# Nanobody edits against a bacterial VOC domain-containing protein

The target is a VOC domain-containing protein from bacteria.

Target sequence, possibly a single domain of the protein: MKITATVAQLRTTDLEGSIHFYTQRLGMTLAFRHQDFYAGIDTGGGTFHLKHTDEADPSVAYVRDAGHFHLYLQTDDAAALAAAFARRGVDIVEDVHETPWATREFVVEDDQGHTLYFGEPLRASP

Starting nanobody, numbered sequentially along the chain: QVQLVESVGGLVQPGDSLRLSCAASGPTGGINNMAWFRQVPGKEREFVSHIHWTGLTNYADSVEGRFTISRDSAKRTVYLQMNTLAPEDTAAYYCAAETVKRVSRKRFDHTLSWGQGTLVTVSS

Here is the predicted structure of the unmutated complex.
């Protein structure tokens, strides 16, 4: 027997607004939706879920203030992605930069304030 | 302040394997990344391998397929398994750790800590 899947869940006080953010501003795909309470988002690299709650999730502030992330999203072109996001009004809270370990990263907040890291592995040569 | 201690390196023959370790101590709760770098005297320090707390790894082209980075989170230790060693792998190997602190909504402070280095020599 084995585990066949893992699914992350984020909470939102505005399911419609969050679906719009991930599909229209980040260019992801709505995989499914159950009324006003639940949805699946396909990033192209995997799926995570959105669950409606009446009150804001206290993990949002904790993650933001402690410098953690809710999701780490790997991409093949961080600079192009960040530029596209900026044009669509996405809140980029740390601009694209190269790390000493040959990655290119930037950080985004979603409509609820969730912290999303985007990272591009680079080949460490010259 | 985070402190990093590398294991003892060694003198090996071409084709041999060697495993390095790096143990982190001190206030380690903010470490998001650990990495290995190496330096040949007279040359710039070069990236070797990196492991993110998510488990994502990255390798320099020169070592990919031969070196493997891994982590023992319970011991706050990262390892570098070096296989199929060649004379060009001779270098001082340094462990590094990054602590990331978000000091305001749009300001992130990145701090690097370095080990003292350990010598690996692959004889010709």
């Amino acid at each position: 027997m084995k585990i066949t899947a893992t699914v992350a869940q984020l909470r939102t006080t505005d399911l419609e607004g969050s679906i719009h953010f991930y599909t229209q501003r980040l260019g992801m795909t709505l995989a499914f939706r159950h009324q006003d309470f639940y949805a699946g988002i396909d990033t192209g690299g995997g799926t995570f879920h959105l669950k409606h709650t009446d009150e804001a999730d206290p993990s949002v502030a904790y993650v933001r203030d402690a410098g953690h992330f809710h999701l780490y999203l790997q991409t093949d072109d961080a600079a192009a992605l960040a530029a596209a996001f900026a044009r669509r009004g996405v809140d980029i809270v740390e601009d694209v930069h190269e790390t000493p370990w040959a990655t290119r990263e930037f950080v985004v907040e979603d409509d609820q304030g969730h912290t999303l890291y985007f990272g591009e592995p680079l080949r460490a040569s010259p | 302040q985070v402190q990093l201690v590398e294991s003892v390196g060694g003198l090996v023959q071409p084709g041999d394997s060697l495993r390095l370790s790096c143990a982190a101590s001190g206030p380690t709760g903010g470490i998001n990344n650990m990495a290995w770098f190496r330096q040949v005297p007279g040359k710039e320090r070069e990236f070797v391998s990196h492991i993110h707390w998510t488990g994502l790894t990255n390798y320099a082209d020169s070592v990919e397929g031969r070196f493997t980075i891994s982590r023992d989170s319970a011991k706050r230790t990262v390892y570098l398994q070096m296989n199929t060693l060649a004379p060009e792998d001779t270098a001082a190997y340094y462990c590094a750790a990054e602590t990331v602190k978000r000091v305001s909504r749009k300001r992130f402070d990145h701090t690097l800590s370095w080990g003292q280095g350990t010598l690996v020599t692959v004889s010709s």

All structures and binding changes described here are computational predictions, not experimental observations.

## Round 1: G29F+K106R+F108Y+H110R

The combination G29F+K106R+F108Y+H110R is expected to hurt binding relative to the starting design, which remains the incumbent. In the starting CDR3, Lys106 forms a salt bridge with target Asp91, Phe108 rests against target Val93, Glu94 and Val107, and His110 hydrogen-bonds to target Glu94. Gly29 in CDR1 makes no stable contact. The variant cannot be placed reliably on the target, so its new contacts are unknown and no single edit can be blamed.

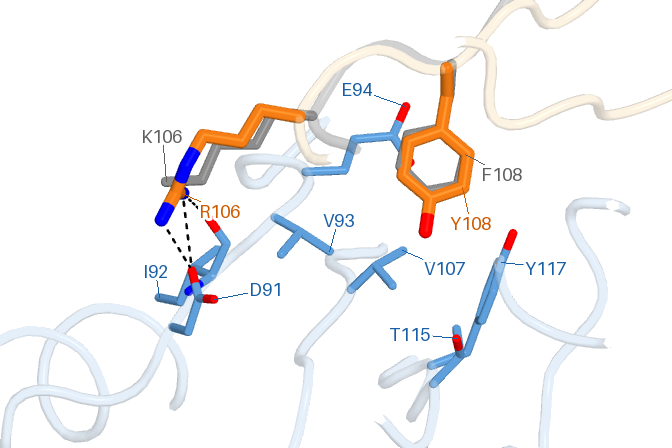
F108Y and K106R near target Asp91, Val93, Glu94 and Val107, with old side chains in gray, new ones in orange and target residues in blue. Each close-up shows one of several predicted models, with close polar atoms joined by dashes; the text goes by what most predictions agree on, which may be fewer bonds.

## Round 2: R105S

On its own, R105S is expected to hurt binding and is not kept. Arg105 in CDR3 forms salt bridges with target Asp91 and Glu109. Serine is neutral and much shorter, so although the variant's position is uncertain, the likely cost is the loss of a positive charge that reaches both carboxylates.

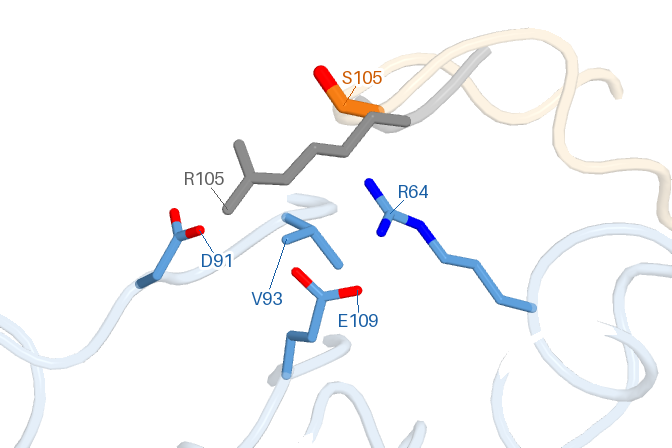
R105S beside target Arg64, Asp91, Val93 and Glu109.

## Round 3: N33S+A35F+L56E+V100P

Together, N33S+A35F+L56E+V100P are expected to hurt binding severely, and the incumbent stands. Binder Asn33 lies against target Trp101 and binder Leu56 against target Tyr72, while Ala35 and Val100 of the binder only graze target Trp101 and Tyr117, respectively. No dependable complex emerges for the variant. A charge beside the tyrosine ring, crowding near the tryptophan or a proline restricting CDR3 could each contribute.

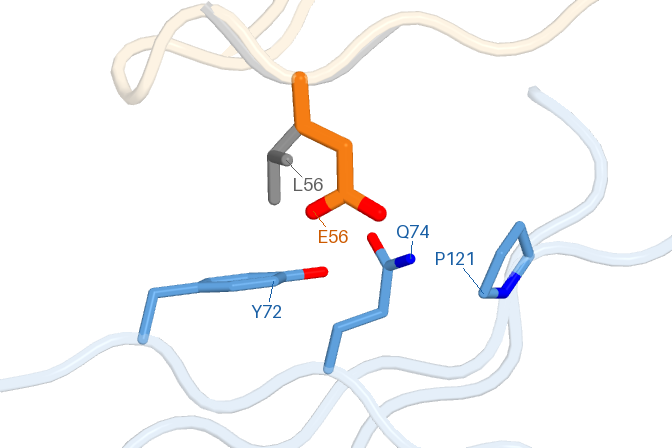
L56E near target Tyr72, Gln74 and Pro121, with the variant overlaid on the incumbent's pose.

## Round 4: N33D+R102K+K106R+F108I

N33D+R102K+K106R+F108I is set aside because it is expected to hurt binding greatly. In the incumbent, Arg102 of CDR3 lies along target Arg64 and pairs with target Glu109. The lysine and arginine exchanges preserve charge but alter reach and hydrogen-bond geometry. N33D adds a charge where the binder meets target Trp101, and F108I removes the ring that meets target Val93 and Val107. With the new binding mode unresolved, these effects cannot be separated.

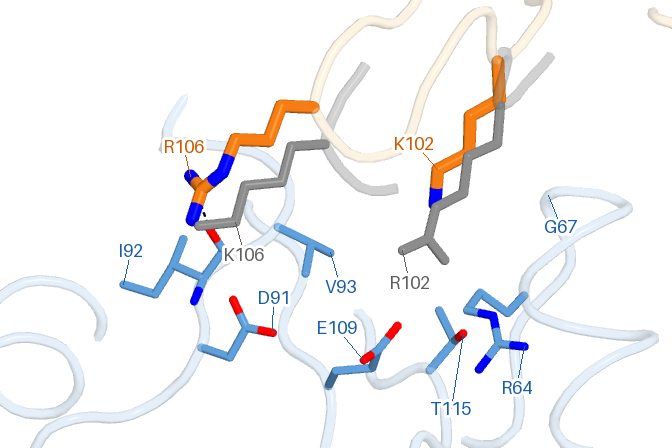
R102K and K106R with target Arg64, Asp91, Val93 and Glu109.

## Round 5: N33L+E98R+R105F+K106H

The edits N33L+E98R+R105F+K106H are expected to hurt binding by a wide margin, and none is retained. Binder Asn33 and Glu98 both contact target Trp101 in the incumbent, while binder Arg105 and Lys106 share target Asp91 as a salt-bridge partner. The variant's contacts cannot be assigned. Phenylalanine and a mostly neutral histidine probably forfeit that charge pairing, consistent with round 2, though the changes around the tryptophan may add to the loss.

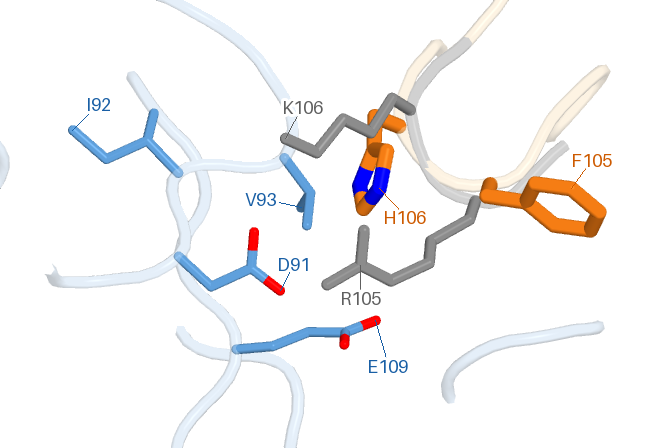
R105F and K106H superimposed on the incumbent's pose, near target Asp91, Val93 and Glu109.

## Round 6: N32S+N33D+T54V+F108H

Introducing N32S+N33D+T54V+F108H is expected to hurt binding badly, so the incumbent is unchanged. Before the edits, binder Asn32 brushes target Gly67, and Thr54 in CDR2 sits against target Phe69 and Tyr72. The variant has no trustworthy placement. As in round 4, N33D accompanies the removal of binder Phe108, here for a smaller, more polar ring that may suit the target's valines poorly. This round isolates none of the edits.

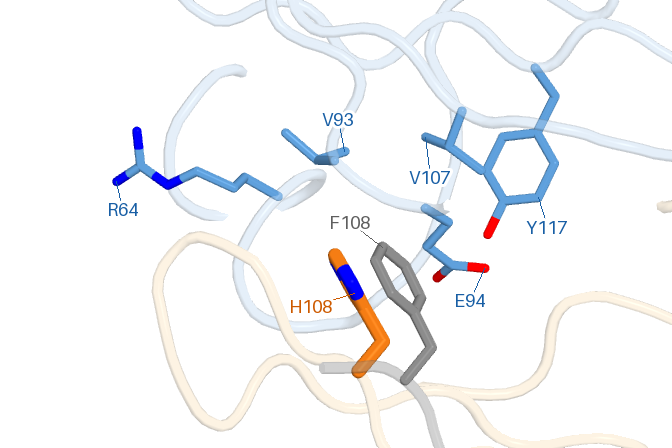
F108H among target Val93, Glu94, Val107 and Tyr117.

## Round 7: F108I

F108I alone is expected to hurt binding greatly and is dropped. Binder Phe108 offers a broad, flat surface to target Val93, Glu94 and Val107. Isoleucine is also hydrophobic, but it is shorter and branched, and no reliable complex is obtained with it. This suggests that the site needs shape and reach as well as nonpolar character. The edit could be enough to account for round 4, although that does not clear the others made there.

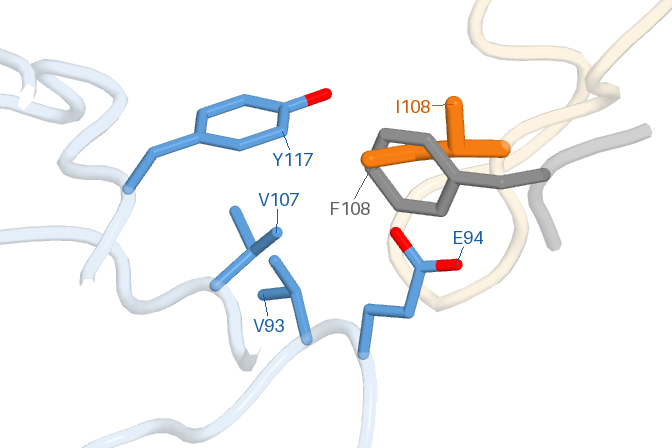
F108I facing target Val93, Glu94, Val107 and Tyr117.

## Round 8: N58F+R102K

The pair N58F+R102K is expected to hurt binding severely and is not carried forward. Asn58 in CDR2 hydrogen-bonds to the backbone of target Trp101, Ala102 and Leu122, which a phenylalanine side chain cannot do. Lysine at binder position 102 could still pair with target Glu109, but it lacks arginine's flat, branched tip. Either change may be responsible, and the variant's geometry is too uncertain to decide.

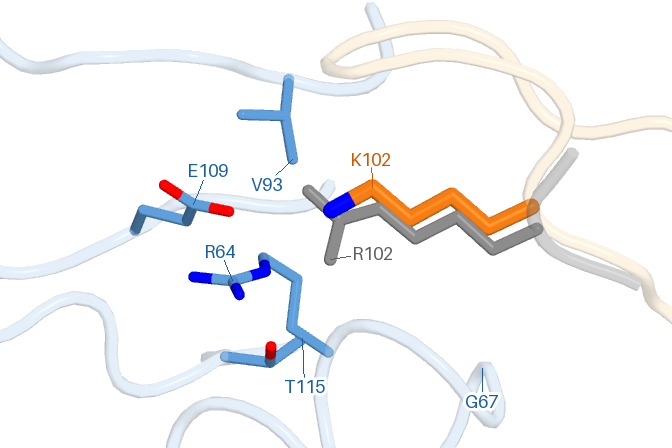
R102K near target Arg64, Glu109 and Thr115, with the variant placed in the incumbent's pose.

## Round 9: H52W+L56S

H52W+L56S is expected to hurt binding, leaving the incumbent in place. His52 and Leu56 of CDR2 both lean on target Tyr72. Tryptophan may be too bulky at the first position, while serine may give up useful nonpolar contact at the second. Both explanations are tentative, since the edits come together and yield no well-defined complex.

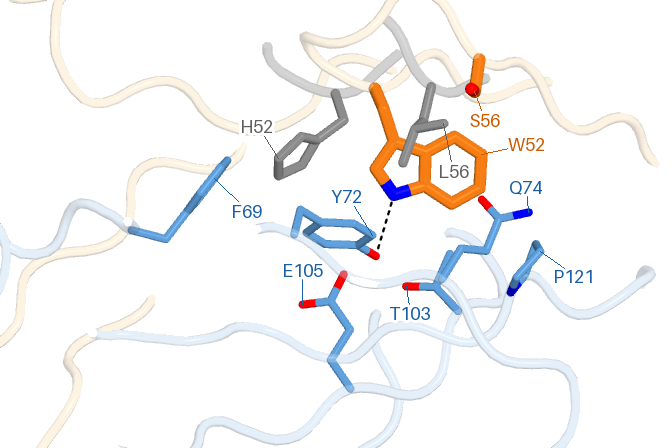
H52W and L56S around target Phe69, Tyr72 and Gln74.

## Round 10: F108S

The single edit F108S is expected to hurt binding greatly and is discarded. A small, polar serine probably leaves target Val93 and Val107 without the cover that binder Phe108 provides, though the new contacts cannot be established. Read alongside round 7, this points to the phenyl ring as an anchor of the modelled interface.

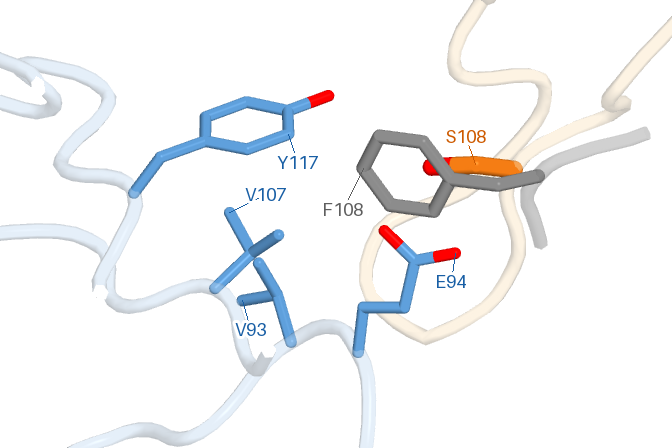
F108S opposite target Val93, Glu94, Val107 and Tyr117.

## Round 11: G30N+N32L+T54V+K106R

The combination G30N+N32L+T54V+K106R is expected to help binding, and this variant becomes the incumbent. In CDR1, Asn30 hydrogen-bonds to the backbone of target Ala66, where glycine had no lasting contact. Binder Leu32 rests on target Phe69, replacing asparagine's glancing contact with target Gly67. Binder Val54 keeps threonine's contacts with target Phe69 and Tyr72 while exchanging a hydroxyl for a methyl group. A more nonpolar surface plausibly suits these aromatic rings.

Binder Arg106 keeps the salt bridge to target Asp91 but not lysine's packing against target Val93. Elsewhere, binder Arg102 gains a hydrogen bond to target Thr115, and binder Asn58 loses its bond to the backbone of target Trp101. The gain belongs to the set as a whole, but it shows that T54V and K106R, previously seen only in unfavorable combinations, can be accommodated.

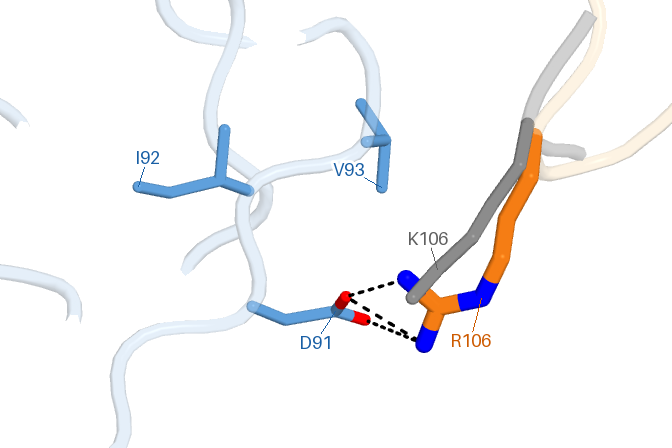
K106R next to target Asp91, Ile92 and Val93.

## Round 12: R106I

Applied to the new incumbent, R106I is expected to hurt binding severely, so arginine stays. Binder Arg106 pairs with target Asp91, whereas isoleucine carries no charge and gives no convincing placement. Lysine and arginine both form this salt bridge, which suggests that a long, positively charged side chain is what the position needs.

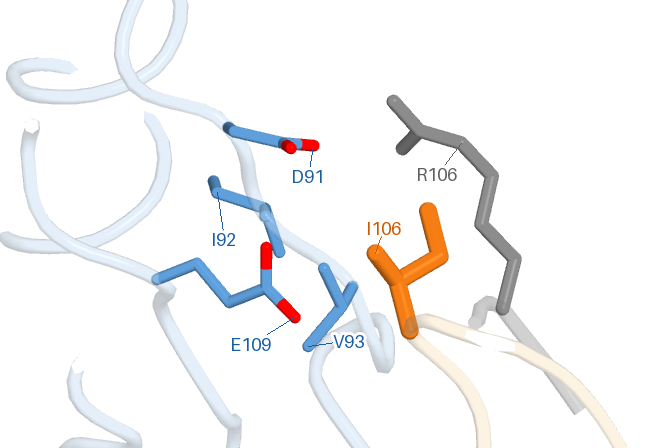
R106I overlaid on the incumbent's pose, with target Asp91, Ile92, Val93 and Glu109.

## Round 13: W53D+H110R

W53D+H110R is expected to help binding, and both edits pass into the incumbent. Binder His110 touches and hydrogen-bonds to target Glu94. Arginine turns this into a salt bridge and also reaches target Tyr117, lying against it and forming a hydrogen bond. In CDR2, Trp53 has no consistent contact, and its replacement Asp53 only skims target Phe69. Binder Asn58 loses its hydrogen bond to the backbone of target Leu122.

Arginine's charge and length offer the more obvious explanation, but a contribution from W53D cannot be excluded. H110R is also part of the unfavorable set in round 1, so a poor combination need not rule out its members.

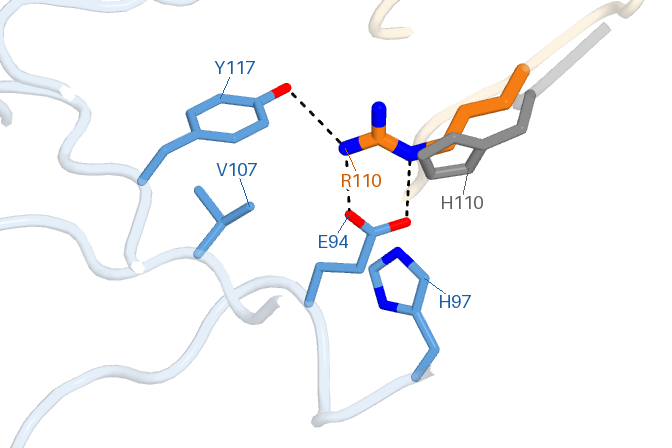
H110R with target Glu94, His97, Val107 and Tyr117.

## Round 14: N33S

N33S is expected to make little difference to binding, and the incumbent keeps Asn33. Serine sits against target Trp101 as asparagine does, and binder His50 gains a hydrogen bond to that tryptophan without a clear benefit. Either small polar residue appears acceptable here. The loss in round 3 therefore more likely stems from the other edits, although the surrounding sequence has since changed.

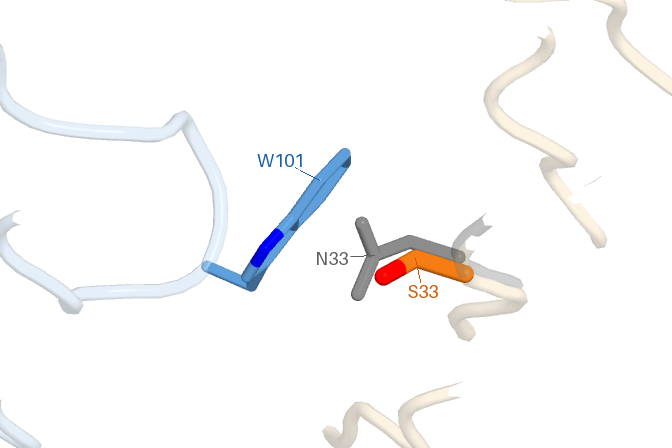
N33S beside target Trp101.

## Round 15: H52N

H52N is expected to help binding and is adopted. In the incumbent, His52 presses against target Phe69 and Tyr72, whereas the smaller asparagine makes only marginal contact with the tyrosine. Binder Asp53 now settles against target Phe69 and binder His50 hydrogen-bonds to target Trp101, while binder Asn30 loses its bond to the backbone of target Ala66.

Less bulk may let CDR2 seat better, which would also fit the loss with H52W+L56S. The contacts do not fully explain the gain, however, since the same His50 bond brings no clear advantage in round 14.

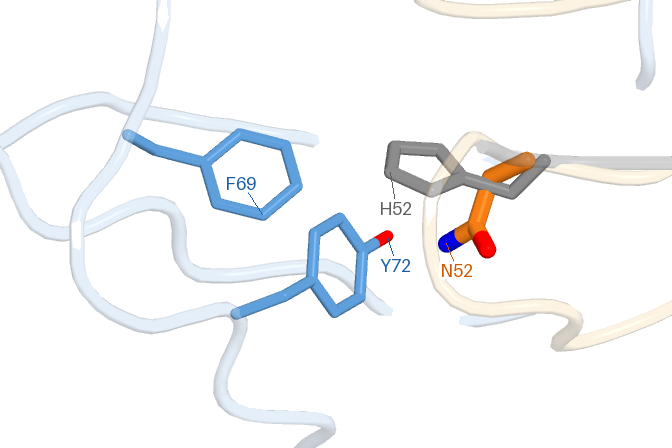
H52N near target Phe69 and Tyr72.

## Combined edits: G30N+N32L+H52N+W53D+T54V+K106R+H110R

The best design overall is the incumbent after round 15, carrying the edits from rounds 11, 13 and 15. Together they are expected to help binding greatly relative to the start, although the predicted interface is only moderately certain.

Final sequence: QVQLVESVGGLVQPGDSLRLSCAASGPTGNILNMAWFRQVPGKEREFVSHINDVGLTNYADSVEGRFTISRDSAKRTVYLQMNTLAPEDTAAYYCAAETVKRVSRRRFDRTLSWGQGTLVTVSS

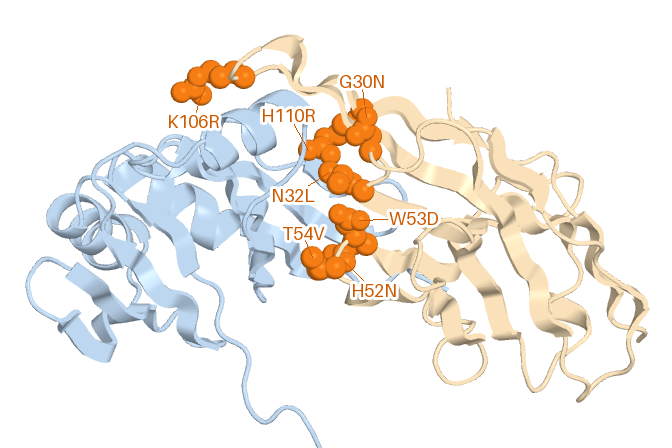
The whole final complex, with the target in pale blue, the binder in pale orange and side chains that differ from the start as orange spheres.

## What the predictions favor against this target

The predictions favor a CDR3 with long, positively charged side chains around a phenylalanine. Binder Phe108 covers target Val93, Glu94 and Val107. Binder Arg105 pairs with target Asp91 and Glu109, and binder Arg106 engages target Asp91 and the backbone of target Ile92. Single edits support all three positions. Binder Arg102, facing target Glu109, and binder Arg110, facing target Glu94 and Tyr117, fit the same pattern but are tested only in combinations.

At target Phe69 and Tyr72, the favored binder surface is largely aliphatic, made of Leu32, Val54 and Leu56, with a compact Asn52 and with Asp53 alongside. Target Trp101 is surrounded by binder Phe47, His50, Glu98, Leu112 and a small polar residue at position 33, while binder Asn58 bonds to the adjacent target backbone. Framework Phe37 and Asp61 meet target Pro100 and Arg123, respectively, but their importance is untested.

The clearest edits to avoid are those that remove the charge at binder position 105 or 106, or replace Phe108 with a smaller side chain, even a hydrophobic one. On weaker evidence from combined edits, the predictions also disfavor bulky aromatics at binder positions 35, 52 and 58, aspartate at 33, and polar or acidic residues at 56.